User: The target is phosphohistidine phosphatase SixA from Candidatus Jorgensenbacteria.

Target sequence: MKIYTIRPGARDNVNADLIRVGRERAYKAGAILQKLGLGEETPLFSSPKQGALQTAEVVKEVCGFQGIAIVGWLDAVYLGDFLKEMFPLLKGMESPAAIFVGHSPHFEALLQAYFSDEISVEDGDVYEIDLDDRTAMKLS

Starting nanobody, numbered sequentially: EVQLVESGGGLVQAGGSLRLFCAASGFTDDVLFDAWLRQAPGKRREWVALISSGGLTDYADSVKDRFTISRDNAKNTVSLQMNSLKPEDTAIYFCARITLDLDILWGQGTQVTVSS

Modelled complex:
């Protein structure tokens, strides 16, 4: 099973709406995932934050995914609330892949264990985690 | 056999302190997080403290500023320092190890009882 993490594109500081640069990065993230040939039924999860949801909408359109599941725990303040919901979800999932649009510091905390060098997850970044190989790779 | 074993639980008066230890036997590679969870009678198990492989820590609001998670990689142990204990902290405490395949290894638990 493979997991894809996406940081939302750049956002304004008033309403957290994607700005032009942030939209461009969302389209690039969608293009990266489209090349992977993931099926339409691939689960796409998004934080309820406006920039994350707007990023997920772009990815959904570019890749032709069937829908977006909005989940509050992708926006959790406490990392434990994030992890306690993610583990049962992945354990019960039959799809070969899942996509998560979420935030720092959760993605850094998750991804850092796979890399010897310190990482910083930037706006619009896409990572792949291969659970079978126990590896991760920046796609963006 | 990979096994997590908790120790250091017991009876303590409110306002007191207690230190829990979790010893891991077997492999120590592929760690994503170590964690402490607790389960009070009639309640769901809750996550109270986490430490990443890189040393990043996070806490539930209910224990923040009172509990401190730490790891000793040389001894392959994780500890939970619990200060200013309250009767509401009474629970079975479990350590957990999350591996890079996002699997969870559980300890058997240790009882902590805080008397008023």
């Amino acid at each position: 099973m493979k997991i894809y993490t996406i940081r939302p594109g750049a956002r304004d500081n008033v309403n957290a709406d994607l700005i032009r640069v942030g939209r461009e990065r969302a389209y690039k993230a969608g293009a990266i995932l489209q090349k992977l040939g993931l099926g339409e039924e691939t689960p796409l999860f998004s934080s309820p934050k406006q920039g994350a949801l707007q990023t997920a909408e772009v990815v959904k359109e570019v890749c032709g995914f069937q829908g977006i599941a909005i989940v509050g725990w992708l926006d959790a303040v406490y990392l434990g609330d994030f992890l306690k919901e993610m583990f049962p979800l992945l354990k019960g999932m039959e799809s070969p892949a899942a996509i998560f649009v979420g935030h720092s510091p959760h993605f850094e905390a998750l991804l850092q264990a796979y890399f010897s060098d310190e990482i910083s997850v930037e706006d619009g970044d896409v990572y792949e985690i291969d659970l079978d190989d126990r590896t991760a790779m920046k796609l963006s | 056999e990979v096994q997590l074993v908790e120790s250091g639980g017991g009876l303590v008066q409110a306002g007191g302190s207690l230190r829990l230890f979790c010893a891991a036997s077997g492999f120590t590679d592929d760690v994503l997080f170590d964690a402490w969870l607790r389960q009070a009678p009639g309640k769901r198990r809750e996550w109270v403290a986490l430490i990443s492989s890189g040393g990043l820590t996070d806490y539930a609001d209910s224990v923040k500023d009172r509990f401190t998670i730490s790891r000793d990689n040389a001894k392959n142990t994780v500890s939970l320092q619990m200060n200013s204990l309250k009767p509401e902290d009474t629970a079975i405490y479990f350590c957990a190890r999350i591996t890079l395949d996002l699997d969870i290894l559980w300890g058997q638990g240790t009882q902590v009882t805080v008397s008023s």

Every structure and binding verdict here comes from computation rather than experiment.

What does the binder substitution p.Asp58Ile do?

Model: Asp58, in CDR2, touches target Tyr78 and Leu79 and hydrogen-bonds to the Leu79 backbone. The substitution is predicted to be very harmful. No reliable binding arrangement emerges, perhaps because isoleucine's side chain cannot make that bond.

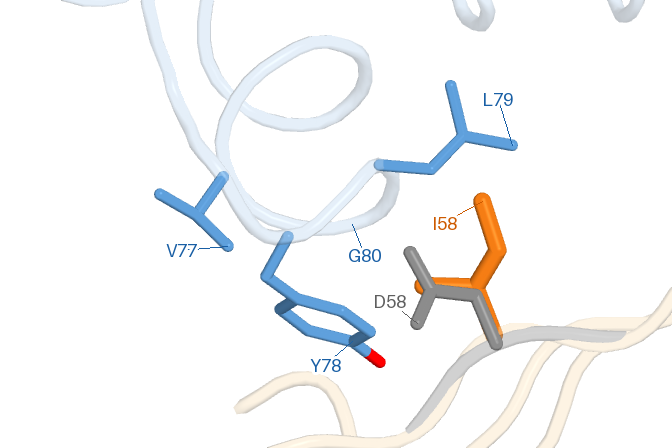
p.Asp58Ile is overlaid on the earlier pose near target Tyr78 and Leu79, with the old side chain gray, the new one orange and the target blue. The close-ups each come from a single predicted structure, whose polar contacts are dashed; a bond that most other predictions lack is treated as absent in the text.

User: And p.Asp30Pro/p.Tyr59Ile?

Model: Asp30, in CDR1, forms a salt bridge with target Arg134, while Tyr59 grazes target Tyr78. This mutant is a poorer predicted binder than the start. Its placement is uncertain; losing the charge pair may contribute.

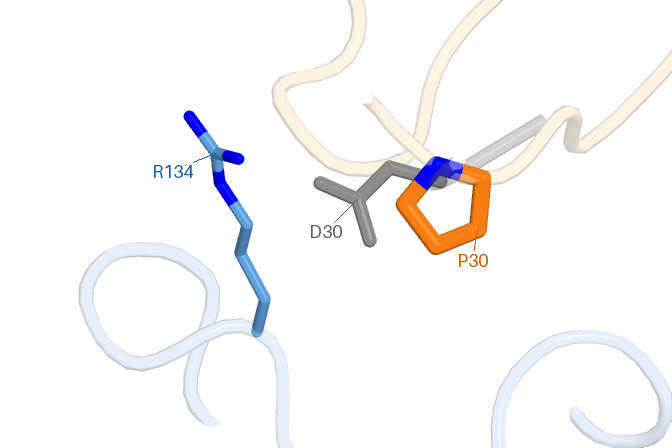
p.Asp30Pro is shown with target Arg134.

User: What about p.Leu32Asn/p.Leu102Trp?

Model: Leu32, in CDR1, rests on target Leu110, and Leu102, in CDR3, on target Phe87 and Leu131. The predicted effect is negative. The new contacts are unresolved, but polar asparagine may suit this greasy surface poorly, or tryptophan may crowd it.

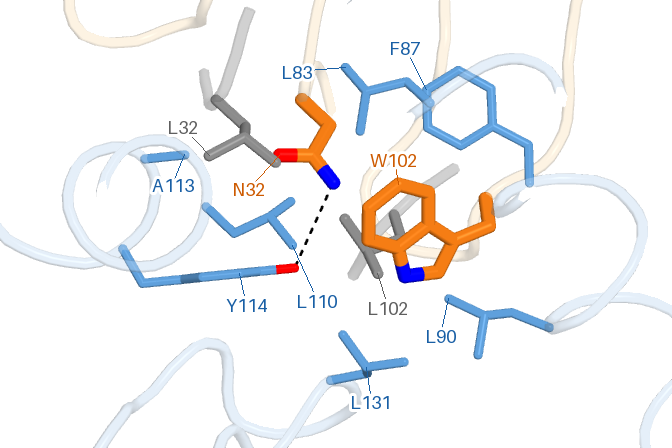
p.Leu32Asn/p.Leu102Trp appears with target Phe87, Leu110 and Leu131.

User: How does p.Val31Ile/p.Phe33Trp fare?

Model: In CDR1, Val31 brushes target Ala113, and Phe33 sits against target Leu79, Leu83 and Ala109. The mutant is predicted to bind more weakly. It has no dependable placement, possibly because the larger side chains do not fit.

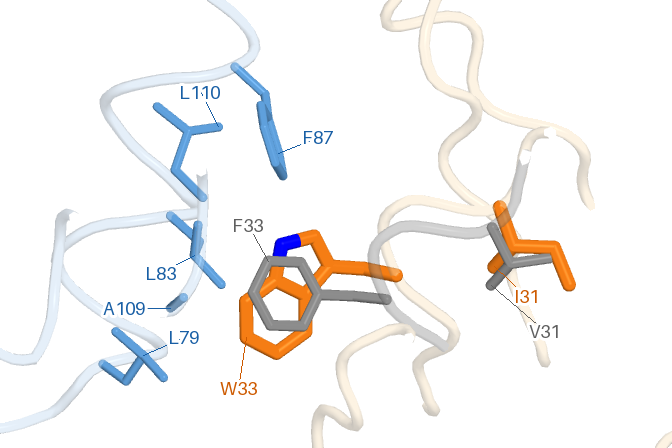
p.Val31Ile/p.Phe33Trp is drawn with target Leu79, Leu83 and Ala109.

User: And p.Val31Leu/p.Tyr59Arg?

Model: Binder Val31 and Tyr59 only skim target Ala113 and Tyr78, respectively. The pair is predicted to destabilize the complex. The resulting geometry is uncertain, and such faint original contacts do not explain the loss.

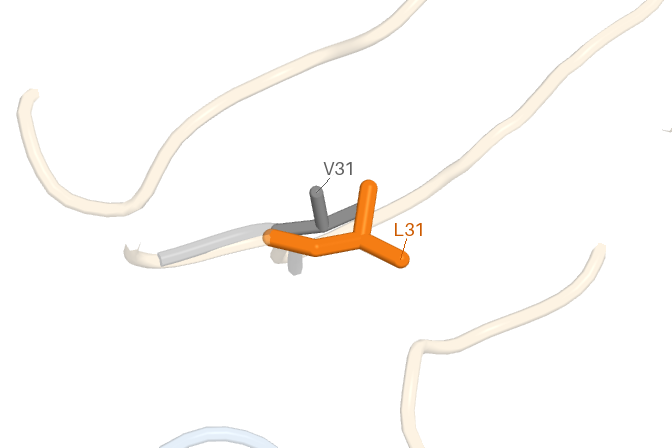
p.Val31Leu is shown with no target residue close enough to draw.

User: What happens with p.Leu50Phe/p.Asp58Ile?

Model: Both CDR2 residues touch target Tyr78 and Leu79, with Asp58 adding its hydrogen bond. Binding is predicted to be much weaker, so the start remains the best design so far. No convincing arrangement emerges. Since p.Asp58Ile behaves similarly alone, phenylalanine's share is unknown.

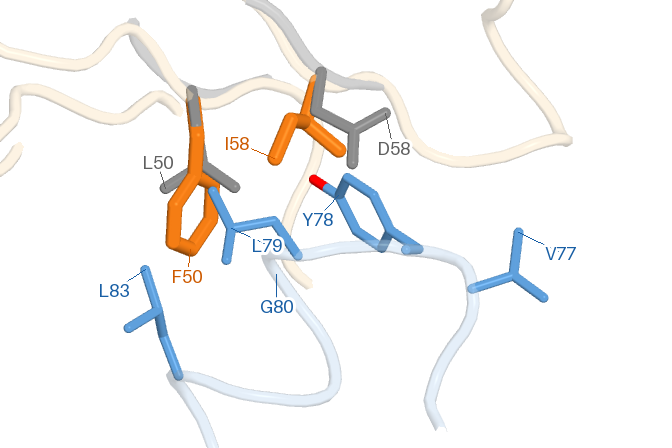
p.Leu50Phe/p.Asp58Ile is overlaid on the earlier pose near target Tyr78, Leu79 and Leu83.

User: And p.Leu32Met/p.Ile98Phe?

Model: Leu32 touches target Leu110, and Ile98, in CDR3, touches target Phe87. This mutant is predicted to bind more tightly and becomes the best design so far. Met32 keeps its contact and adds target Phe87, Ala113 and Tyr114, while Phe98 spans target Leu83 and Phe87. Flexible methionine and a broad ring probably fill the hydrophobic surface better, though neither can be credited alone. Some contacts disappear, including binder Leu100's backbone hydrogen bond to target Tyr114.

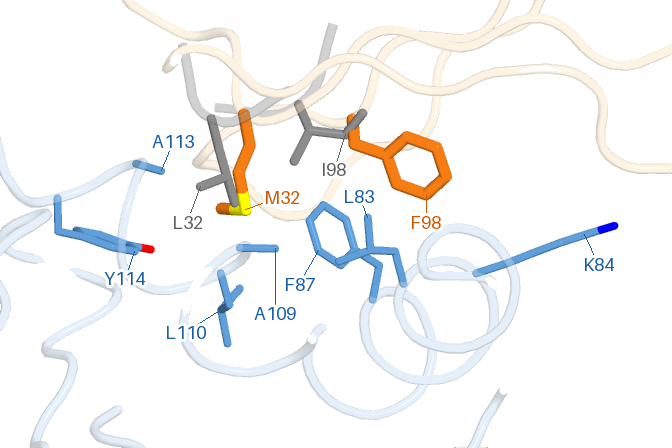
p.Leu32Met/p.Ile98Phe appears with target Leu83, Phe87, Leu110 and Tyr114.

User: Keeping both, what does p.Asp58Val do?

Model: Asp58 still touches target Leu79 and hydrogen-bonds to its backbone. The substitution is predicted to be harmful. Val58 retains the contact but loses the bond, which is the likely cost.

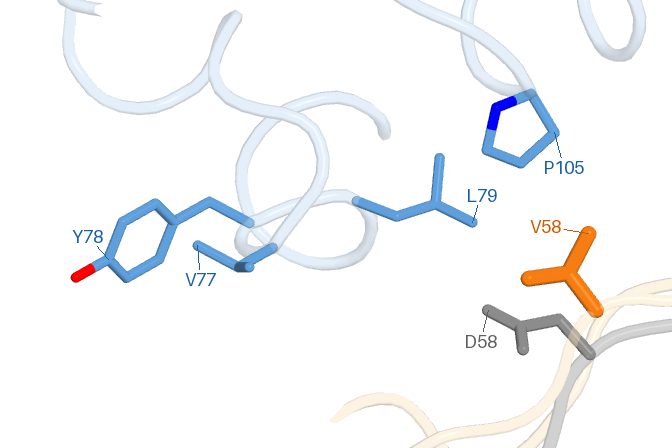
p.Asp58Val is shown with target Val77, Tyr78 and Leu79.

User: How about p.Leu102Val/p.Ile104Trp?

Model: Leu102 now meets target Phe87, Leu90 and Lys91, and its CDR3 neighbor Ile104 also touches that Phe87. The predicted effect is strongly negative. Val102 trades target Lys91 for Leu131, and Trp104 leaves target Phe87 for Lys84. Poorer coverage around the target's ring may be responsible.

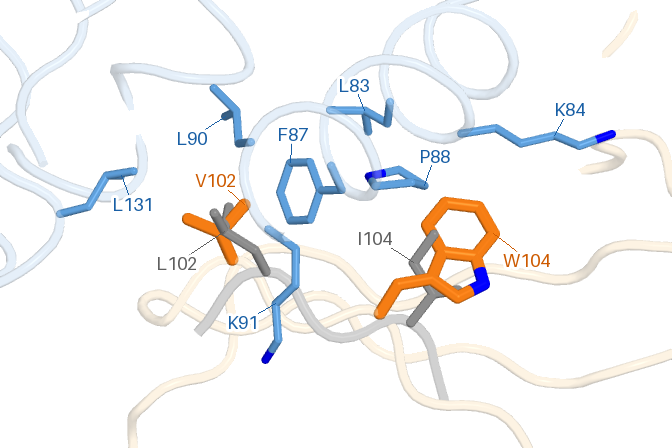
p.Leu102Val/p.Ile104Trp is drawn with target Lys84, Phe87, Lys91 and Leu131.

User: And p.Met32Leu/p.Ile104Val?

Model: Met32 reaches target Phe87, Leu110, Ala113 and Tyr114, while Ile104 leans on target Phe87. The mutant is a poorer predicted binder than the best design so far. Leu32 misses target Ala113 and Tyr114, and Val104 makes no lasting contact. Shorter reach plausibly outweighs new contacts made by CDR2.

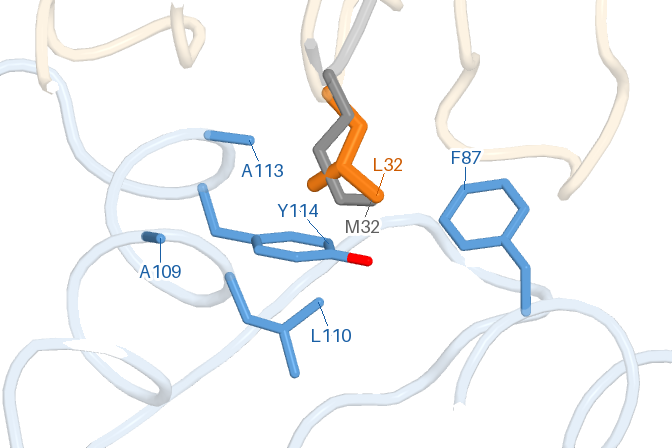
p.Met32Leu appears with target Phe87, Leu110, Ala113 and Tyr114.

User: What does p.Leu56Met/p.Leu100Phe do?

Model: Leu56, in CDR2, hardly reaches target Leu79; Leu100, in CDR3, lies against target Tyr114 and Arg134. The pair is predicted to stabilize the complex, and both carry forward. Met56 meets target Ala109, and Phe100 adds target Ala113, so either may improve coverage of that helix. Meanwhile, binder Met32 loses target Leu110, binder Phe33 loses target Ala109, and binder Asp58 loses its hydrogen bond.

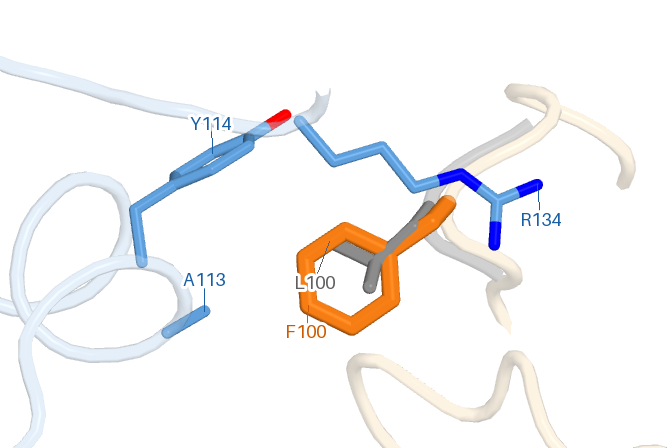
p.Leu100Phe is shown with target Ala113, Tyr114 and Arg134.

User: And p.Ser53Gly/p.Leu102Glu?

Model: Ser53, in CDR2, grazes target Ala113, while Leu102 touches target Phe87, Leu90 and Lys91. The mutant is predicted to bind far more weakly. Its placement is unresolved. Burying glutamate's charge is probably costly despite the nearby lysine, and glycine may loosen its loop.

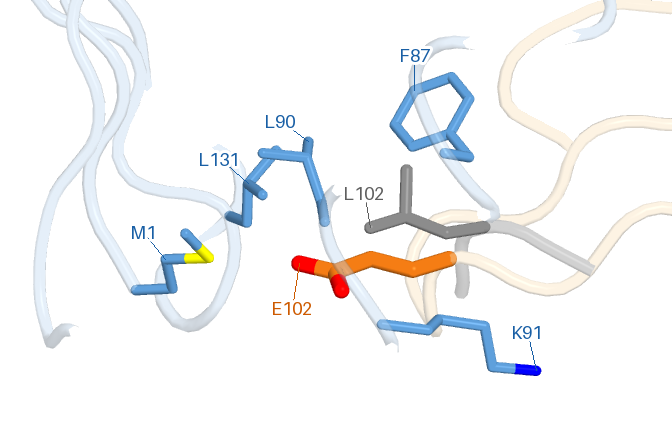
p.Leu102Glu is drawn with target Phe87, Leu90 and Lys91.

User: What about p.Phe33Leu?

Model: Phe33 now rests on target Leu83. The predicted effect is negative. Leu33 touches the same residue, so the contacts offer no clear explanation.

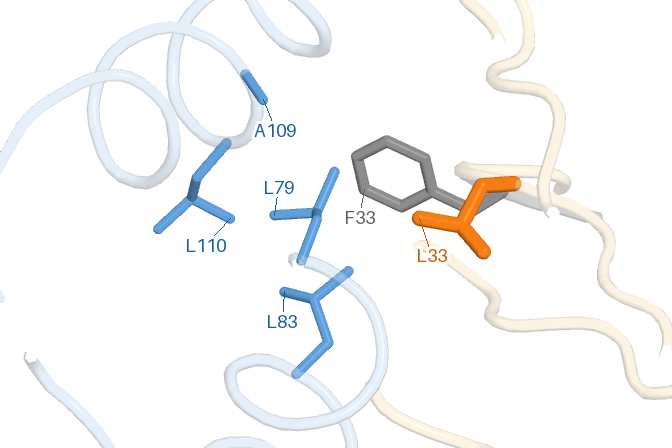
p.Phe33Leu appears with target Leu79, Leu83 and Ala109.

User: How does p.Asp58Val fare in this background?

Model: Asp58 now only brushes target Leu79. The substitution is predicted to be helpful and joins the best design so far. Val58 also makes little contact, but binder Phe33 regains target Ala109. The earlier replacements sacrifice a hydrogen bond; with that bond already gone, removing a charge beside a hydrophobic surface may pay off.

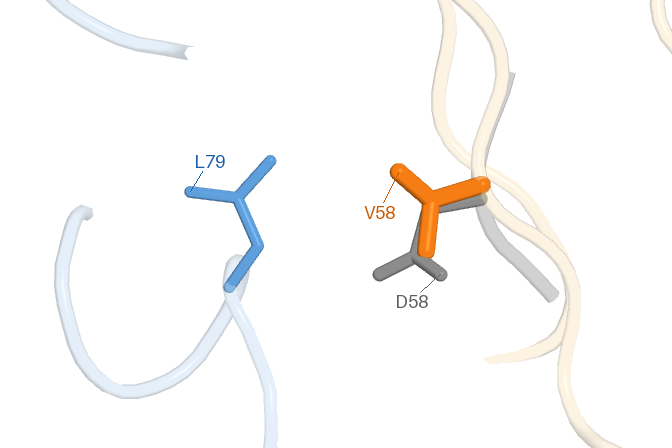
p.Asp58Val is shown beside target Leu79.

User: And p.Phe33Arg/p.Ser53Asn?

Model: Phe33 here contacts target Leu79, Leu83 and Ala109, while Ser53 skims target Ala113. The pair is predicted to destabilize the complex severely. No trustworthy arrangement emerges. Arginine's charge in a nonpolar patch is a likely cause, although asparagine may contribute.

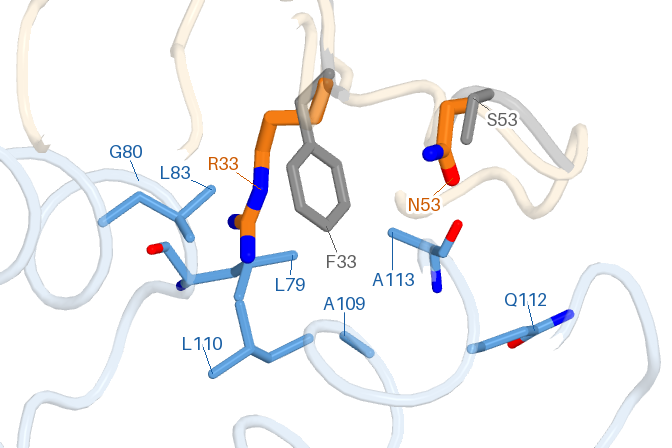
p.Phe33Arg/p.Ser53Asn is overlaid on the earlier pose near target Leu79, Leu83, Ala109 and Ala113.

User: What happens with p.Phe98Leu?

Model: Phe98 lies against target Leu83 and Phe87. This mutant is a much poorer predicted binder. Leu98 keeps both partners, but binder Phe33 loses target Leu79, and framework Trp47 loses its contact with target Tyr78 and its hydrogen bond to target Asp81. The ring may therefore help seat the wider interface.

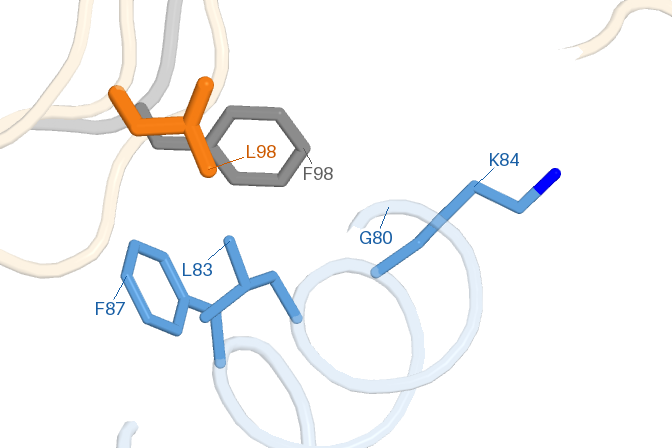
p.Phe98Leu is drawn with target Leu83 and Phe87.

User: Which design is best overall?

Model: The one carrying p.Leu32Met/p.Leu56Met/p.Asp58Val/p.Ile98Phe/p.Leu100Phe. It is predicted to bind far more tightly than the start, with a confidently modelled interface.

Final sequence: EVQLVESGGGLVQAGGSLRLFCAASGFTDDVMFDAWLRQAPGKRREWVALISSGGMTVYADSVKDRFTISRDNAKNTVSLQMNSLKPEDTAIYFCARFTFDLDILWGQGTQVTVSS

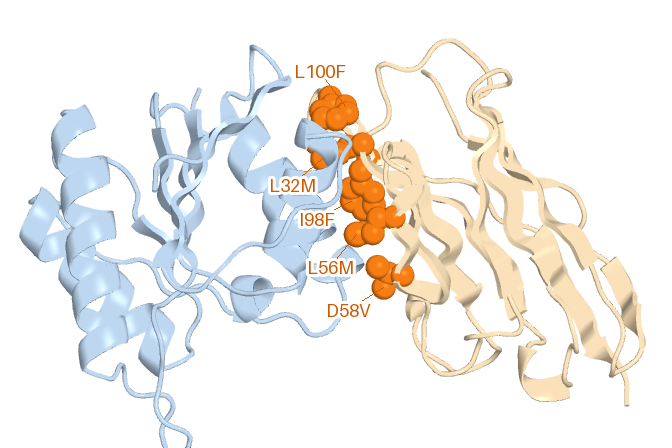
The whole final complex shows the target in pale blue, the binder in pale orange and the substituted side chains as orange spheres.

User: What does this target want from a binder?

Model: The predictions favor well-fitted hydrophobic coverage of the target helices bearing Leu79, Leu83, Phe87, Ala109, Ala113 and Tyr114. Single substitutions support phenylalanine over leucine at binder positions 33 and especially 98. Paired substitutions suggest methionine at 32 and 56, phenylalanine at 100, leucine at 102 and isoleucine at 104.

Around that core, the favored design keeps salt bridges from binder Asp30 and Asp101 to target Arg134 and from binder Asp103 to target Lys91, plus binder Trp47's hydrogen bond to target Asp81. Binder position 58 depends on context: aspartate is favored while it bonds to the target backbone, and valine once that bond is gone.

The predictions discourage charged or polar side chains at binder positions 32, 33 and 102, tryptophan at 33, 102 and 104, and shortening 102 or 104 to valine, although each of these warnings rests on paired substitutions.